An arginine on one strand of a Rhodobacterales toxin, with a lysine two residues along, marks a site where positive charges lie among hydrophobic side chains. The binder is an antibody Fv, numbered sequentially along each chain.

Target: MKLVIRLKPQARADLVALRVWSEAEWGNVKTRDYLSGLKQAFARLAGNPAIGRSCELFGPGIRSWNYRGQIIFYRPIENGISILRVLHERRNQAALDFADQAQR

Starting binder: VH: EVKLVESGGGLVQPGGSLRLACATSGFTFSDYQMSWVRQPPGKALEWLGFILVILGETTTEYSASVKGRFTISRDNSQSSLYLQMNTLRAEDSATYYCARAADEYDFTPAYWGQGTLVTVSA VL: DIVMTQSPSSLAVSAGEKVTMNCKSSQSVYDYFEDQQLLAWYQQKPGQSPKLLIYWADKRASGVPDRFTGSGSGTDFALTISSVQAEDLAVYYCKQELNGQTFGGGTKLEIK

Modelled complex:
């Protein structure tokens, strides 16, 4: 059965913002290679969701995985993963701190 | 059995406000993305927005046609979805549907209520 | 924003005939990371709420008969009903889900 990757709307917005930023910084060729590697990281997580770190503070069953400065927040689902957010570790610290505090 | 029931529709004057409710049962309400969609009489469906929880944060998105005038909210303890409609216009006259995504990891509206009619008329 | 255009606006066929209706988007609805066309089809029978038929352009929703087939990619999509049944009398809507959500104007199917 084909493994499934599902993006929440905010994760899709995160990836659009990442592409725009990366193209401005590195140009189209390096950005394409970077995003291809990110897509392959998603496929790896879909095939073995348990390899990410547990992030129960953000909610039940939530896990994270680092890919080259991006933190992928995801949840295992039947036959794959659901991608919740993709946040740059250094540029998104305020959003990460807010999400942690909202865990009450 | 998934069940969605809209209520709160009625006749309202232009510039007025109305609050719609969507009572749900048959699933764990807090786990799902919920949407509002409307349909003017004899016309096409129009998506209005969604609400869901991502990383403990409630996230909403609105169509351009209603952004700033309509507010989607939910009460997980009462398994209820709401649509607050302010500054109503004649073009807001429609049947309003609430909808649930196919599963807790999806956002495509798959389960729909019967709708509630809103008529904006002077 | 992404505009969805459906054609034809209406058609009438005899039971048992094959029909194809079309949906065009103003820009691609392909999502690179999901590797899917974020396009859905809905059926709305007279006096009823919409029913999801197809998601991701070609995946049938649960309980949808095999006679309904979605196809297409990029900006051009189609819904095909291989052998129309009397109960298929409805308006059919496509909807994109890549950037917000946008329904097309609908295609009304009548059975002669």
């Amino acid at each position: 059965m084909k493994l499934v990757i599902r993006l929440k709307p905010q994760a899709r917005a995160d990836l659009v913002a990442l592409r725009v930023w990366s193209e401005a910084e590195w140009g189209n060729v390096k950005t394409r290679d970077y995003l291809s590697g990110l897509k392959q990281a998603f496929a790896r997580l879909a095939g073995n969701p348990a390899i990410g770190r547990s992030c129960e503070l953000f909610g039940p069953g939530i896990r994270s995985w680092n890919y080259r400065g991006q933190i992928i927040f995801y949840r295992p689902i039947e036959n794959g993963i659901s991608i919740l957010r993709v946040l740059h570790e250094r540029r998104n610290q305020a959003a990460l701190d807010f999400a942690d505090q909202a865990q009450r | 059995e998934v069940k969605l029931v809209e209520s709160g529709g009625g006749l309202v004057q232009p510039g007025g406000s109305l609050r719609l409710a969507c009572a749900t049962s048959g699933f764990t309400f807090s786990d799902y993305q919920m949407s509002w969609v409307r349909q003017p009489p004899g016309k096409a469906l129009e998506w209005l927005g969604f609400i869901l929880v991502i990383l403990g944060e409630t996230t909403t998105e609105y169509s351009a046609s209603v952004k700033g005038r309509f507010t989607i909210s939910r009460d997980n303890s009462q398994s209820s979805l709401y649509l607050q409609m302010n500054t109503l216009r004649a073009e807001d006259s429609a049947t309003y549907y609430c909808a649930r995504a196919a599963d807790e990891y999806d956002f495509t509206p798959a389960y729909w209520g019967q709708g509630t009619l809103v008529t904006v008329s002077a | 924003d992404i505009v969805m255009t459906q054609s034809p606006s209406s058609l009438a066929v005899s039971a048992g005939e094959k029909v194809t209706m079309n949906c065009k988007s103003s820009q691609s609805v392909y999502d690179y990371f999901e590797d899917q066309q974020l396009l859905a089809w809905y059926q709305q029978k007279p006096g009823q709420s919409p029913k999801l038929l197809i998601y991701w352009a070609d995946k049938r929703a649960s309980g949808v008969p095999d006679r309904f087939t979605g196809s297409g990619s990029g900006t051009d999509f189609a819904l095909t009903i291989s052998s129309v049944q009397a109960e298929d009398l409805a308006v059919y809507y496509c909807k994109q889900e890549l950037n917000g959500q946008t329904f097309g104007g609908g295609t009304k199917l009548e059975i002669k």

All structures and binding outcomes here are computed, with none measured in a laboratory. Each design is compared with the parent sequence, the best one so far.

## Design 1

Problem: Light-chain Tyr32 packs against target Lys39 and makes a backbone hydrogen bond to it. Is Tyr32→Leu a predicted downgrade?

Solution: Yes, a large one, leaving no reliable pose. The aromatic ring may support the lysine better than leucine does, though this hardly explains so large a drop.

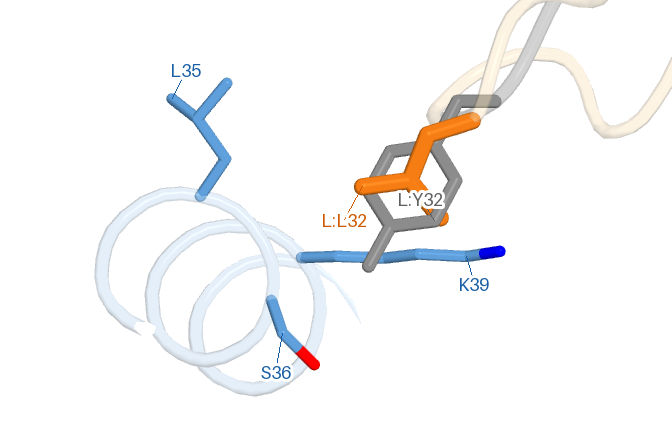
Light-chain Tyr32→Leu near target Leu35, Ser36 and Lys39, with the old side chain gray, the new orange and the target blue. In every panel, a dashed line is a polar contact in that particular model; the text counts only contacts that most of the models share.

## Design 2

Problem: Heavy-chain Asp103 pairs with target Arg6. Light-chain Glu34 contacts target Arg6, Leu7 and Arg12, and light-chain Leu38 grazes that Arg12. Does predicted binding survive heavy-chain Asp103→Trp + light-chain Glu34→Tyr + light-chain Leu38→Trp intact?

Solution: No, it weakens greatly, and no placement is convincing. Lost negative charge and added bulk are both plausible causes.

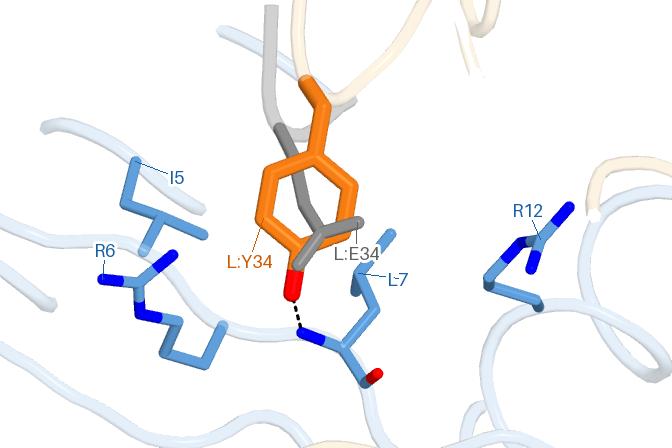
Light-chain Glu34→Tyr near target Arg6, Leu7 and Arg12.

## Design 3

Problem: Light-chain Gln36 has no lasting target contact. Does Gln36→Asn favour modelled binding or disfavour it?

Solution: It favours it, and is carried forward. Asn36 only brushes target Ile5 and Arg6, but light-chain Glu34 gains a salt bridge to Arg6. The shorter amide may let the loop settle.

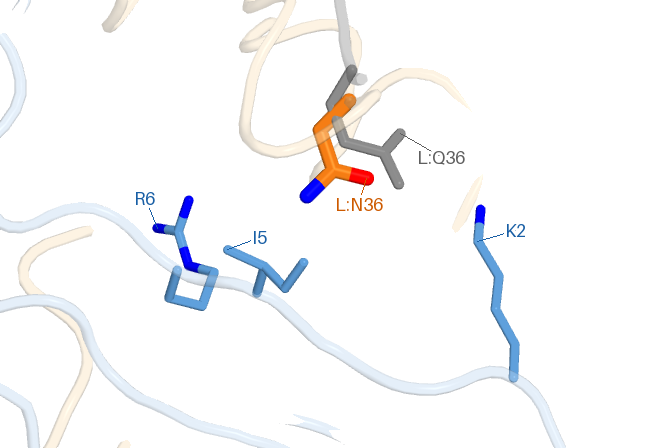
Light-chain Gln36→Asn near target Lys2, Ile5 and Arg6.

## Design 4

Problem: Heavy-chain Phe50 rests on target Pro9, Leu55 on target Phe58, Ile62, Phe73 and Arg85, and Asp106 pairs with target Arg6. Is heavy-chain Phe50→Tyr + Leu55→Asn + Asp106→Pro predicted to bind more tightly or more loosely?

Solution: Far more loosely, without a credible pose. Asparagine probably suits the hydrophobic patch poorly, and proline cannot form a salt bridge, but no substitution is isolated.

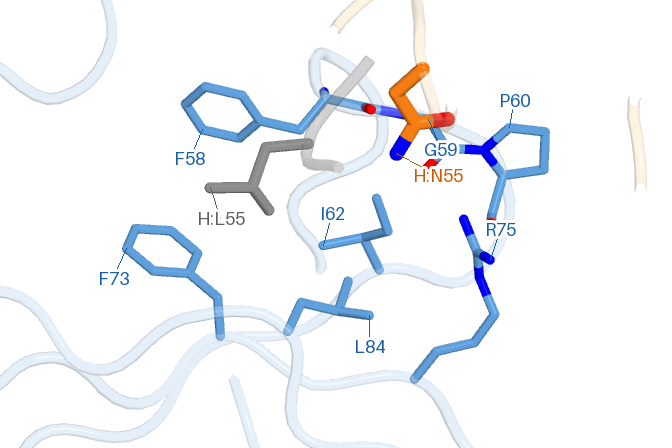
Heavy-chain Leu55→Asn, laid onto the earlier pose, near target Phe58, Ile62 and Phe73.

## Design 5

Problem: Light-chain Phe33 nestles among target Leu15, Leu35, Leu38, Lys39 and Phe42. True or false: Phe33→Val boosts predicted affinity.

Solution: False; it falls steeply, and the pose becomes uncertain. Valine is probably too small to fill this hydrophobic pocket.

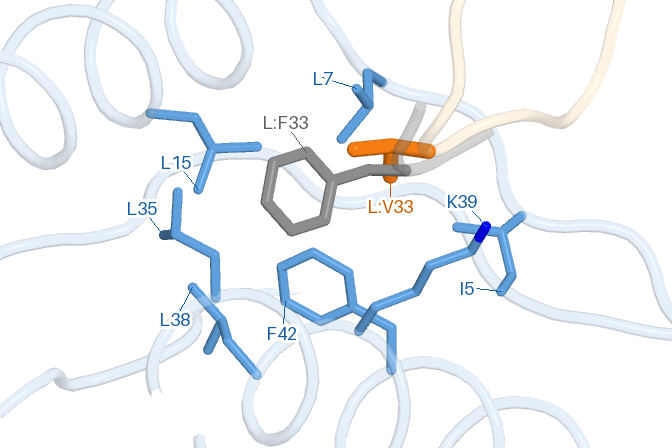
Light-chain Phe33→Val near target Leu15, Leu35, Leu38 and Phe42.

## Design 6

Problem: Heavy-chain Thr59 has no steady contact, heavy-chain Tyr105 lies against target Arg75, Ile77 and Ser82, and light-chain Tyr32 meets target Lys39. Would heavy-chain Thr59→Leu + heavy-chain Tyr105→His + light-chain Tyr32→Gln be a predicted step backward?

Solution: Yes, binding worsens. Leu59 reaches target Gln10, but His105 loses Arg75, and Gln32 keeps only the backbone bond. Light-chain Phe33 also loses target Leu38. Reduced packing may be responsible.

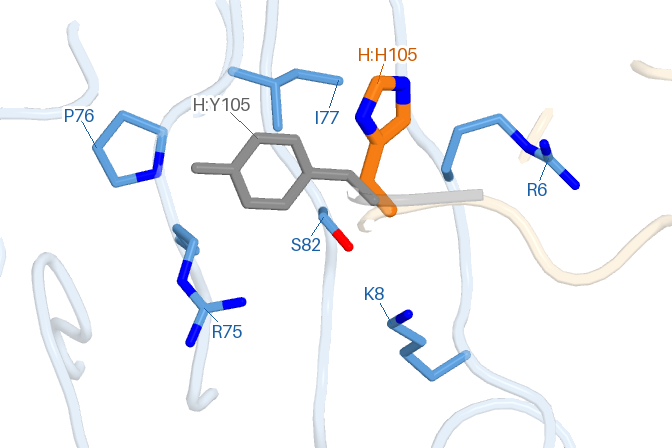
Heavy-chain Tyr105→His near target Arg75, Ile77 and Ser82.

## Design 7

Problem: Heavy-chain Leu55 occupies the target's Phe58 patch, heavy-chain Glu57 touches target Phe98, and light-chain Asp31 pairs with target Arg12. Is heavy-chain Leu55→Met + heavy-chain Glu57→Leu + light-chain Asp31→Ser a computed downgrade?

Solution: No, a lateral move, and the parent sequence stays. Met55 and Leu57 keep most of the packing, while Ser31 hydrogen-bonds to Arg12. A new salt bridge from light-chain Asp35 to target Lys2 may offset the lost one.

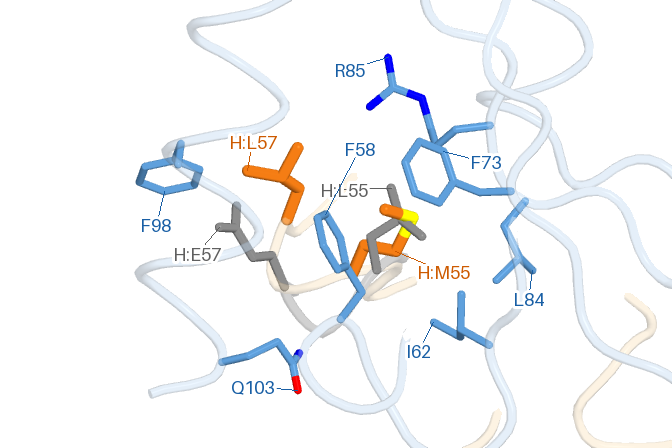
Heavy-chain Leu55→Met + Glu57→Leu near target Phe58, Phe73 and Phe98.

## Design 8

Problem: Heavy-chain Ile54 touches target Gln10, Leu84 and Arg85, Leu55 fills the neighbouring patch, and Glu104 skims target Lys8. Does modelled binding survive heavy-chain Ile54→Val + Leu55→Met + Glu104→Ser intact?

Solution: Yes, and it improves; all three are kept. Val54 meets Lys8 and Leu84, Met55 trades target Ile62 for Leu84, and Ser104 makes a backbone hydrogen bond to Lys8. Heavy-chain Glu57 now pairs with Arg85. Smaller side chains may permit a closer fit, though credit cannot be assigned.

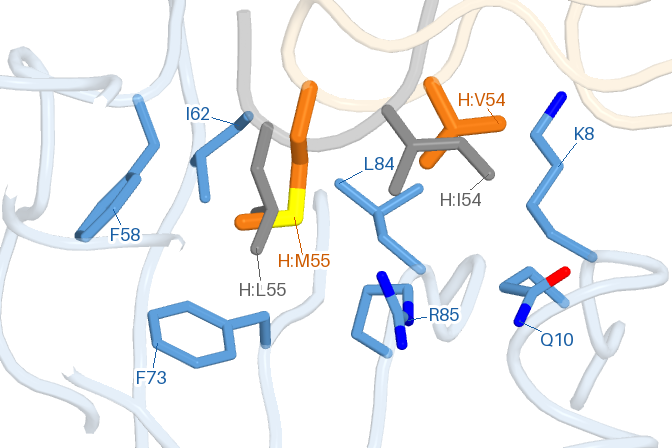
Heavy-chain Ile54→Val + Leu55→Met near target Lys8, Phe58, Leu84 and Arg85.

## Design 9

Problem: Heavy-chain Gly56 has no stable contact, heavy-chain Thr59 grazes target Gln10, and light-chain Tyr32 holds target Lys39. Does heavy-chain Gly56→Leu + heavy-chain Thr59→Val + light-chain Tyr32→Leu favour or disfavour predicted binding?

Solution: It disfavours it. Leu56 reaches target Phe58, Val59 still grazes Gln10, and Leu32 retains both Lys39 contacts. However, heavy-chain Glu57 loses its salt bridge to target Arg85, perhaps because replacing glycine constrains the loop.

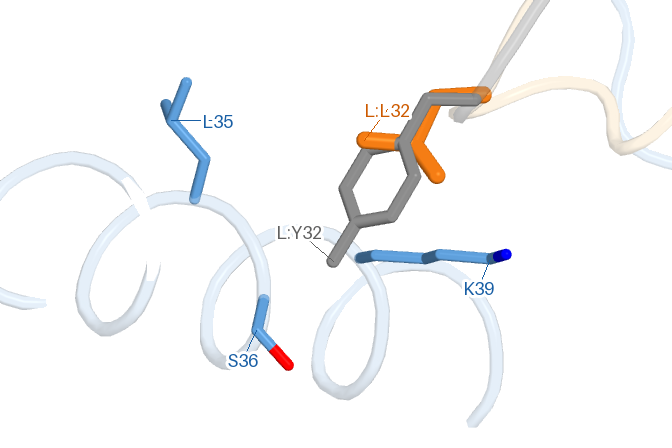
Light-chain Tyr32→Leu near target Leu35, Ser36 and Lys39.

## Design 10

Problem: Heavy-chain Ala102 makes no steady target contact. Is Ala102→Lys expected to bind more tightly or more loosely?

Solution: Neither; about as well, so it is not adopted. Lysine also finds no partner, presumably leaving its charge in solvent.

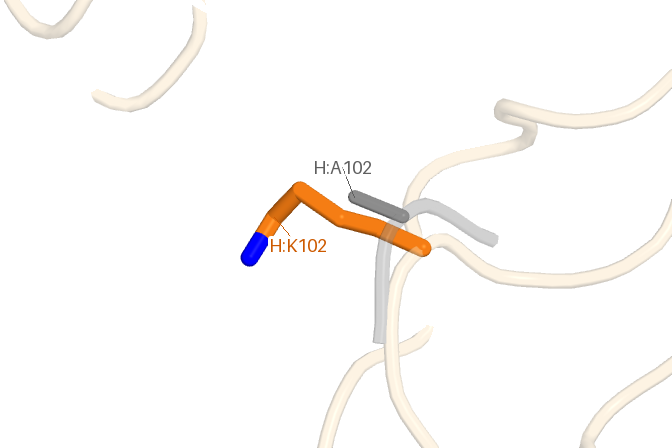
Heavy-chain Ala102→Lys, with no target residue close enough to draw.

## Design 11

Problem: Heavy-chain Leu52 brushes target Lys8 and Pro9. Heavy-chain Glu57 pairs with target Arg85, and light-chain Asp31 with target Arg12. True or false: heavy-chain Leu52→Asp + heavy-chain Glu57→Lys + light-chain Asp31→Glu raises computed affinity.

Solution: True, and this becomes the parent sequence. Asp52 forms a salt bridge with Lys8, Lys57 gives up Arg85 to lie on target Phe98, and Glu31 keeps its bridge while packing on target Leu7 and Arg12. Light-chain Glu97 gains a bridge to target Arg6, while light-chain Glu34 loses its own to Arg12. Better-placed acids plausibly explain the combined gain.

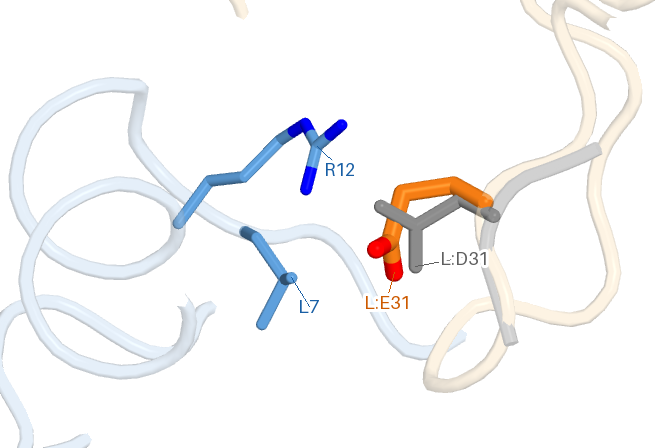
Light-chain Asp31→Glu near target Leu7 and Arg12.

## Design 12

Problem: Heavy-chain Asp52 pairs with target Lys8, heavy-chain Tyr105 covers target Arg6 and Ile77, and light-chain Glu34 grips target Arg6 and Leu7. Would heavy-chain Asp52→Arg + heavy-chain Tyr105→Leu + light-chain Glu34→Gly be a modelled step backward?

Solution: Yes, a long one, and the pose shifts. Arg52 and Gly34 make only glancing contacts, while Leu105 moves to target Lys8, Gln10 and Leu84. Losing both acids probably loosens the hold on this basic strand.

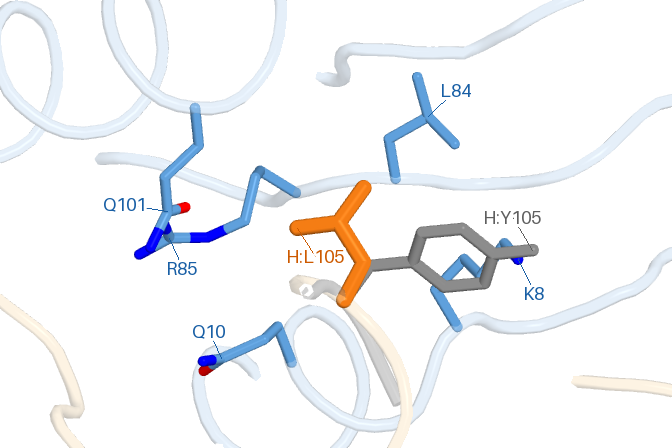
Heavy-chain Tyr105→Leu, with the old binder laid onto the new pose, near target Lys8, Gln10 and Leu84.

## Design 13

Problem: Heavy-chain Asp52 and Tyr105 again engage target Lys8, Arg6 and Ile77. Light-chain Asp35 bonds to target Lys2 and Lys39. Is heavy-chain Asp52→Pro + heavy-chain Tyr105→Gly + light-chain Asp35→Glu a predicted downgrade?

Solution: Yes, a severe one. Pro52 loses contact and Gly105 offers only a backbone bond to target Ser82. Glu35 preserves the Lys39 salt bridge, so the heavy-chain losses seem likelier causes.

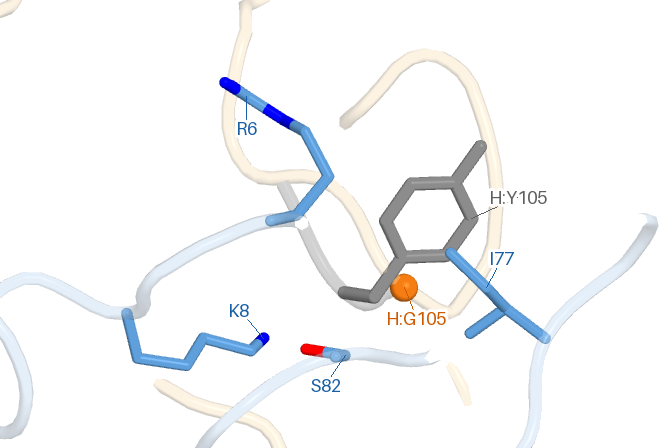
Heavy-chain Tyr105→Gly near target Arg6, Ile77 and Ser82.

## Design 14

Problem: Heavy-chain Thr28 has no steady contact, Gln33 skims target Pro9, and Ser104 bonds to target Lys8. Does computed binding survive heavy-chain Thr28→Ile + Gln33→Leu + Ser104→Asp intact?

Solution: Yes, intact, but the parent sequence stands. Ile28 stays clear, Leu33 packs against Pro9, and Asp104 keeps the backbone bond, which needs no particular side chain. Heavy-chain Thr59 loses a hydrogen bond to target Gln10, perhaps cancelling any gain.

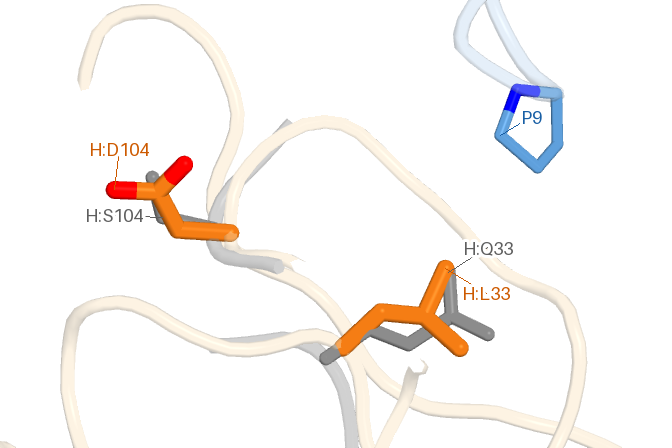
Heavy-chain Gln33→Leu + Ser104→Asp near target Pro9.

## Design 15

Problem: Heavy-chain Thr108 hydrogen-bonds to target Arg6. Does Thr108→Val favour or disfavour predicted binding?

Solution: Neither, it seems, and threonine stays. Valine only grazes Arg6, whose several acidic partners probably make the hydroxyl dispensable.

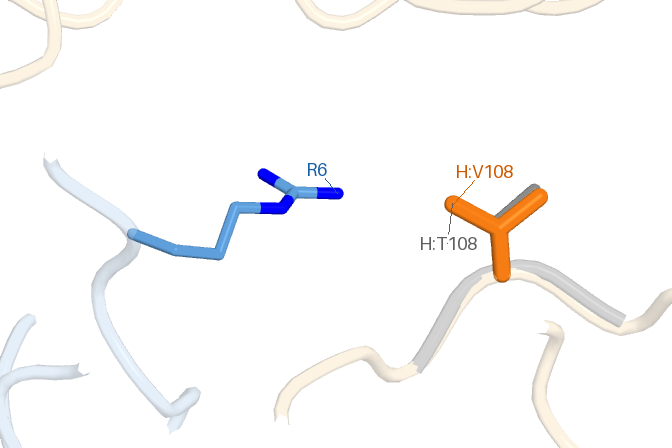
Heavy-chain Thr108→Val near target Arg6.

## Design 16

Problem: Heavy-chain Met55 spans the target's Phe58 patch out to Phe98. Light-chain Asp35 bonds to target Lys2 and Lys39, and light-chain Leu98 packs on and backbone-bonds to target Arg12. Is heavy-chain Met55→Ile + light-chain Asp35→Leu + light-chain Leu98→Val predicted to bind more tightly or more loosely?

Solution: Much more loosely. Ile55 misses Phe98, Leu35 swaps both lysines for target Ile5 and Leu7, and Val98 keeps only the backbone bond. Lost charge and shorter reach may both contribute.

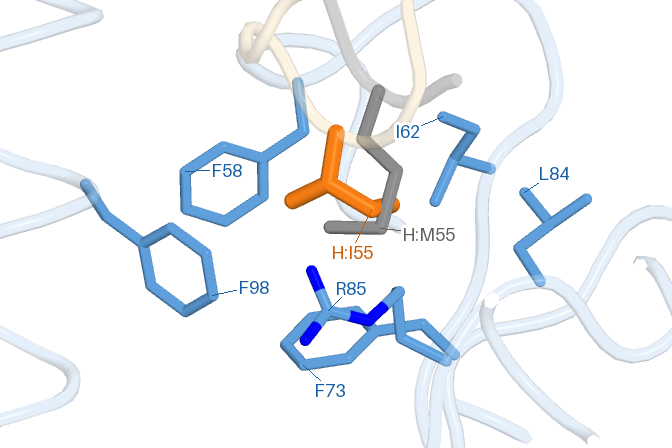
Heavy-chain Met55→Ile near target Phe58, Phe73 and Phe98.

## What the predictions favour

Design 11 is the overall best, with a confidently modelled interface and far better predicted binding than the start. It carries heavy-chain Leu52→Asp + Ile54→Val + Leu55→Met + Glu57→Lys + Glu104→Ser and light-chain Asp31→Glu + Gln36→Asn.

Final binder: VH: EVKLVESGGGLVQPGGSLRLACATSGFTFSDYQMSWVRQPPGKALEWLGFIDVVMGKTTTEYSASVKGRFTISRDNSQSSLYLQMNTLRAEDSATYYCARAADSYDFTPAYWGQGTLVTVSA VL: DIVMTQSPSSLAVSAGEKVTMNCKSSQSVYEYFEDNQLLAWYQQKPGQSPKLLIYWADKRASGVPDRFTGSGSGTDFALTISSVQAEDLAVYYCKQELNGQTFGGGTKLEIK

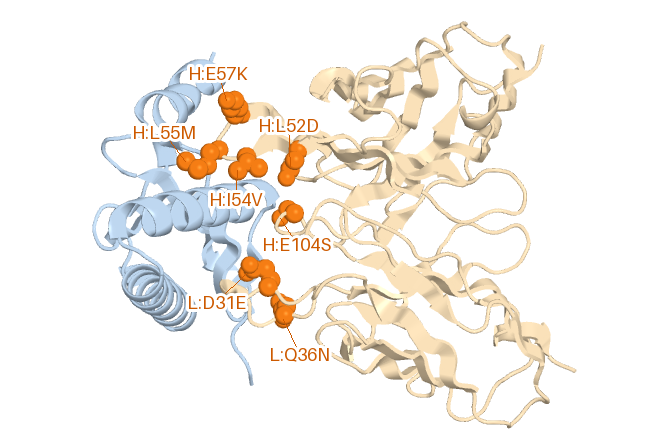
The final complex, with the target pale blue, the binder pale orange and side chains changed from the start as orange spheres.

The predictions favour acids facing the target's basic residues: heavy-chain Asp106 and light-chain Glu34 and Glu97 at Arg6, heavy-chain Asp52 at Lys8, light-chain Glu31 at Arg12, and light-chain Asp35 at Lys39. They also favour light-chain Phe33 in the pocket by target Phe42, heavy-chain methionine or leucine at 55 against target Phe58 and Phe73, tyrosines at light-chain 32 and heavy-chain 105, and the short amide at light-chain 36.

Heavy-chain 102 and 108 appear tolerant. Avoid shrinking the aromatic anchors, putting a polar group at heavy-chain 55, or stripping acids from around target Arg6 and Lys8. The evidence is most direct for light-chain 32, 33 and 36, since the other preferences rest on contacts and grouped substitutions.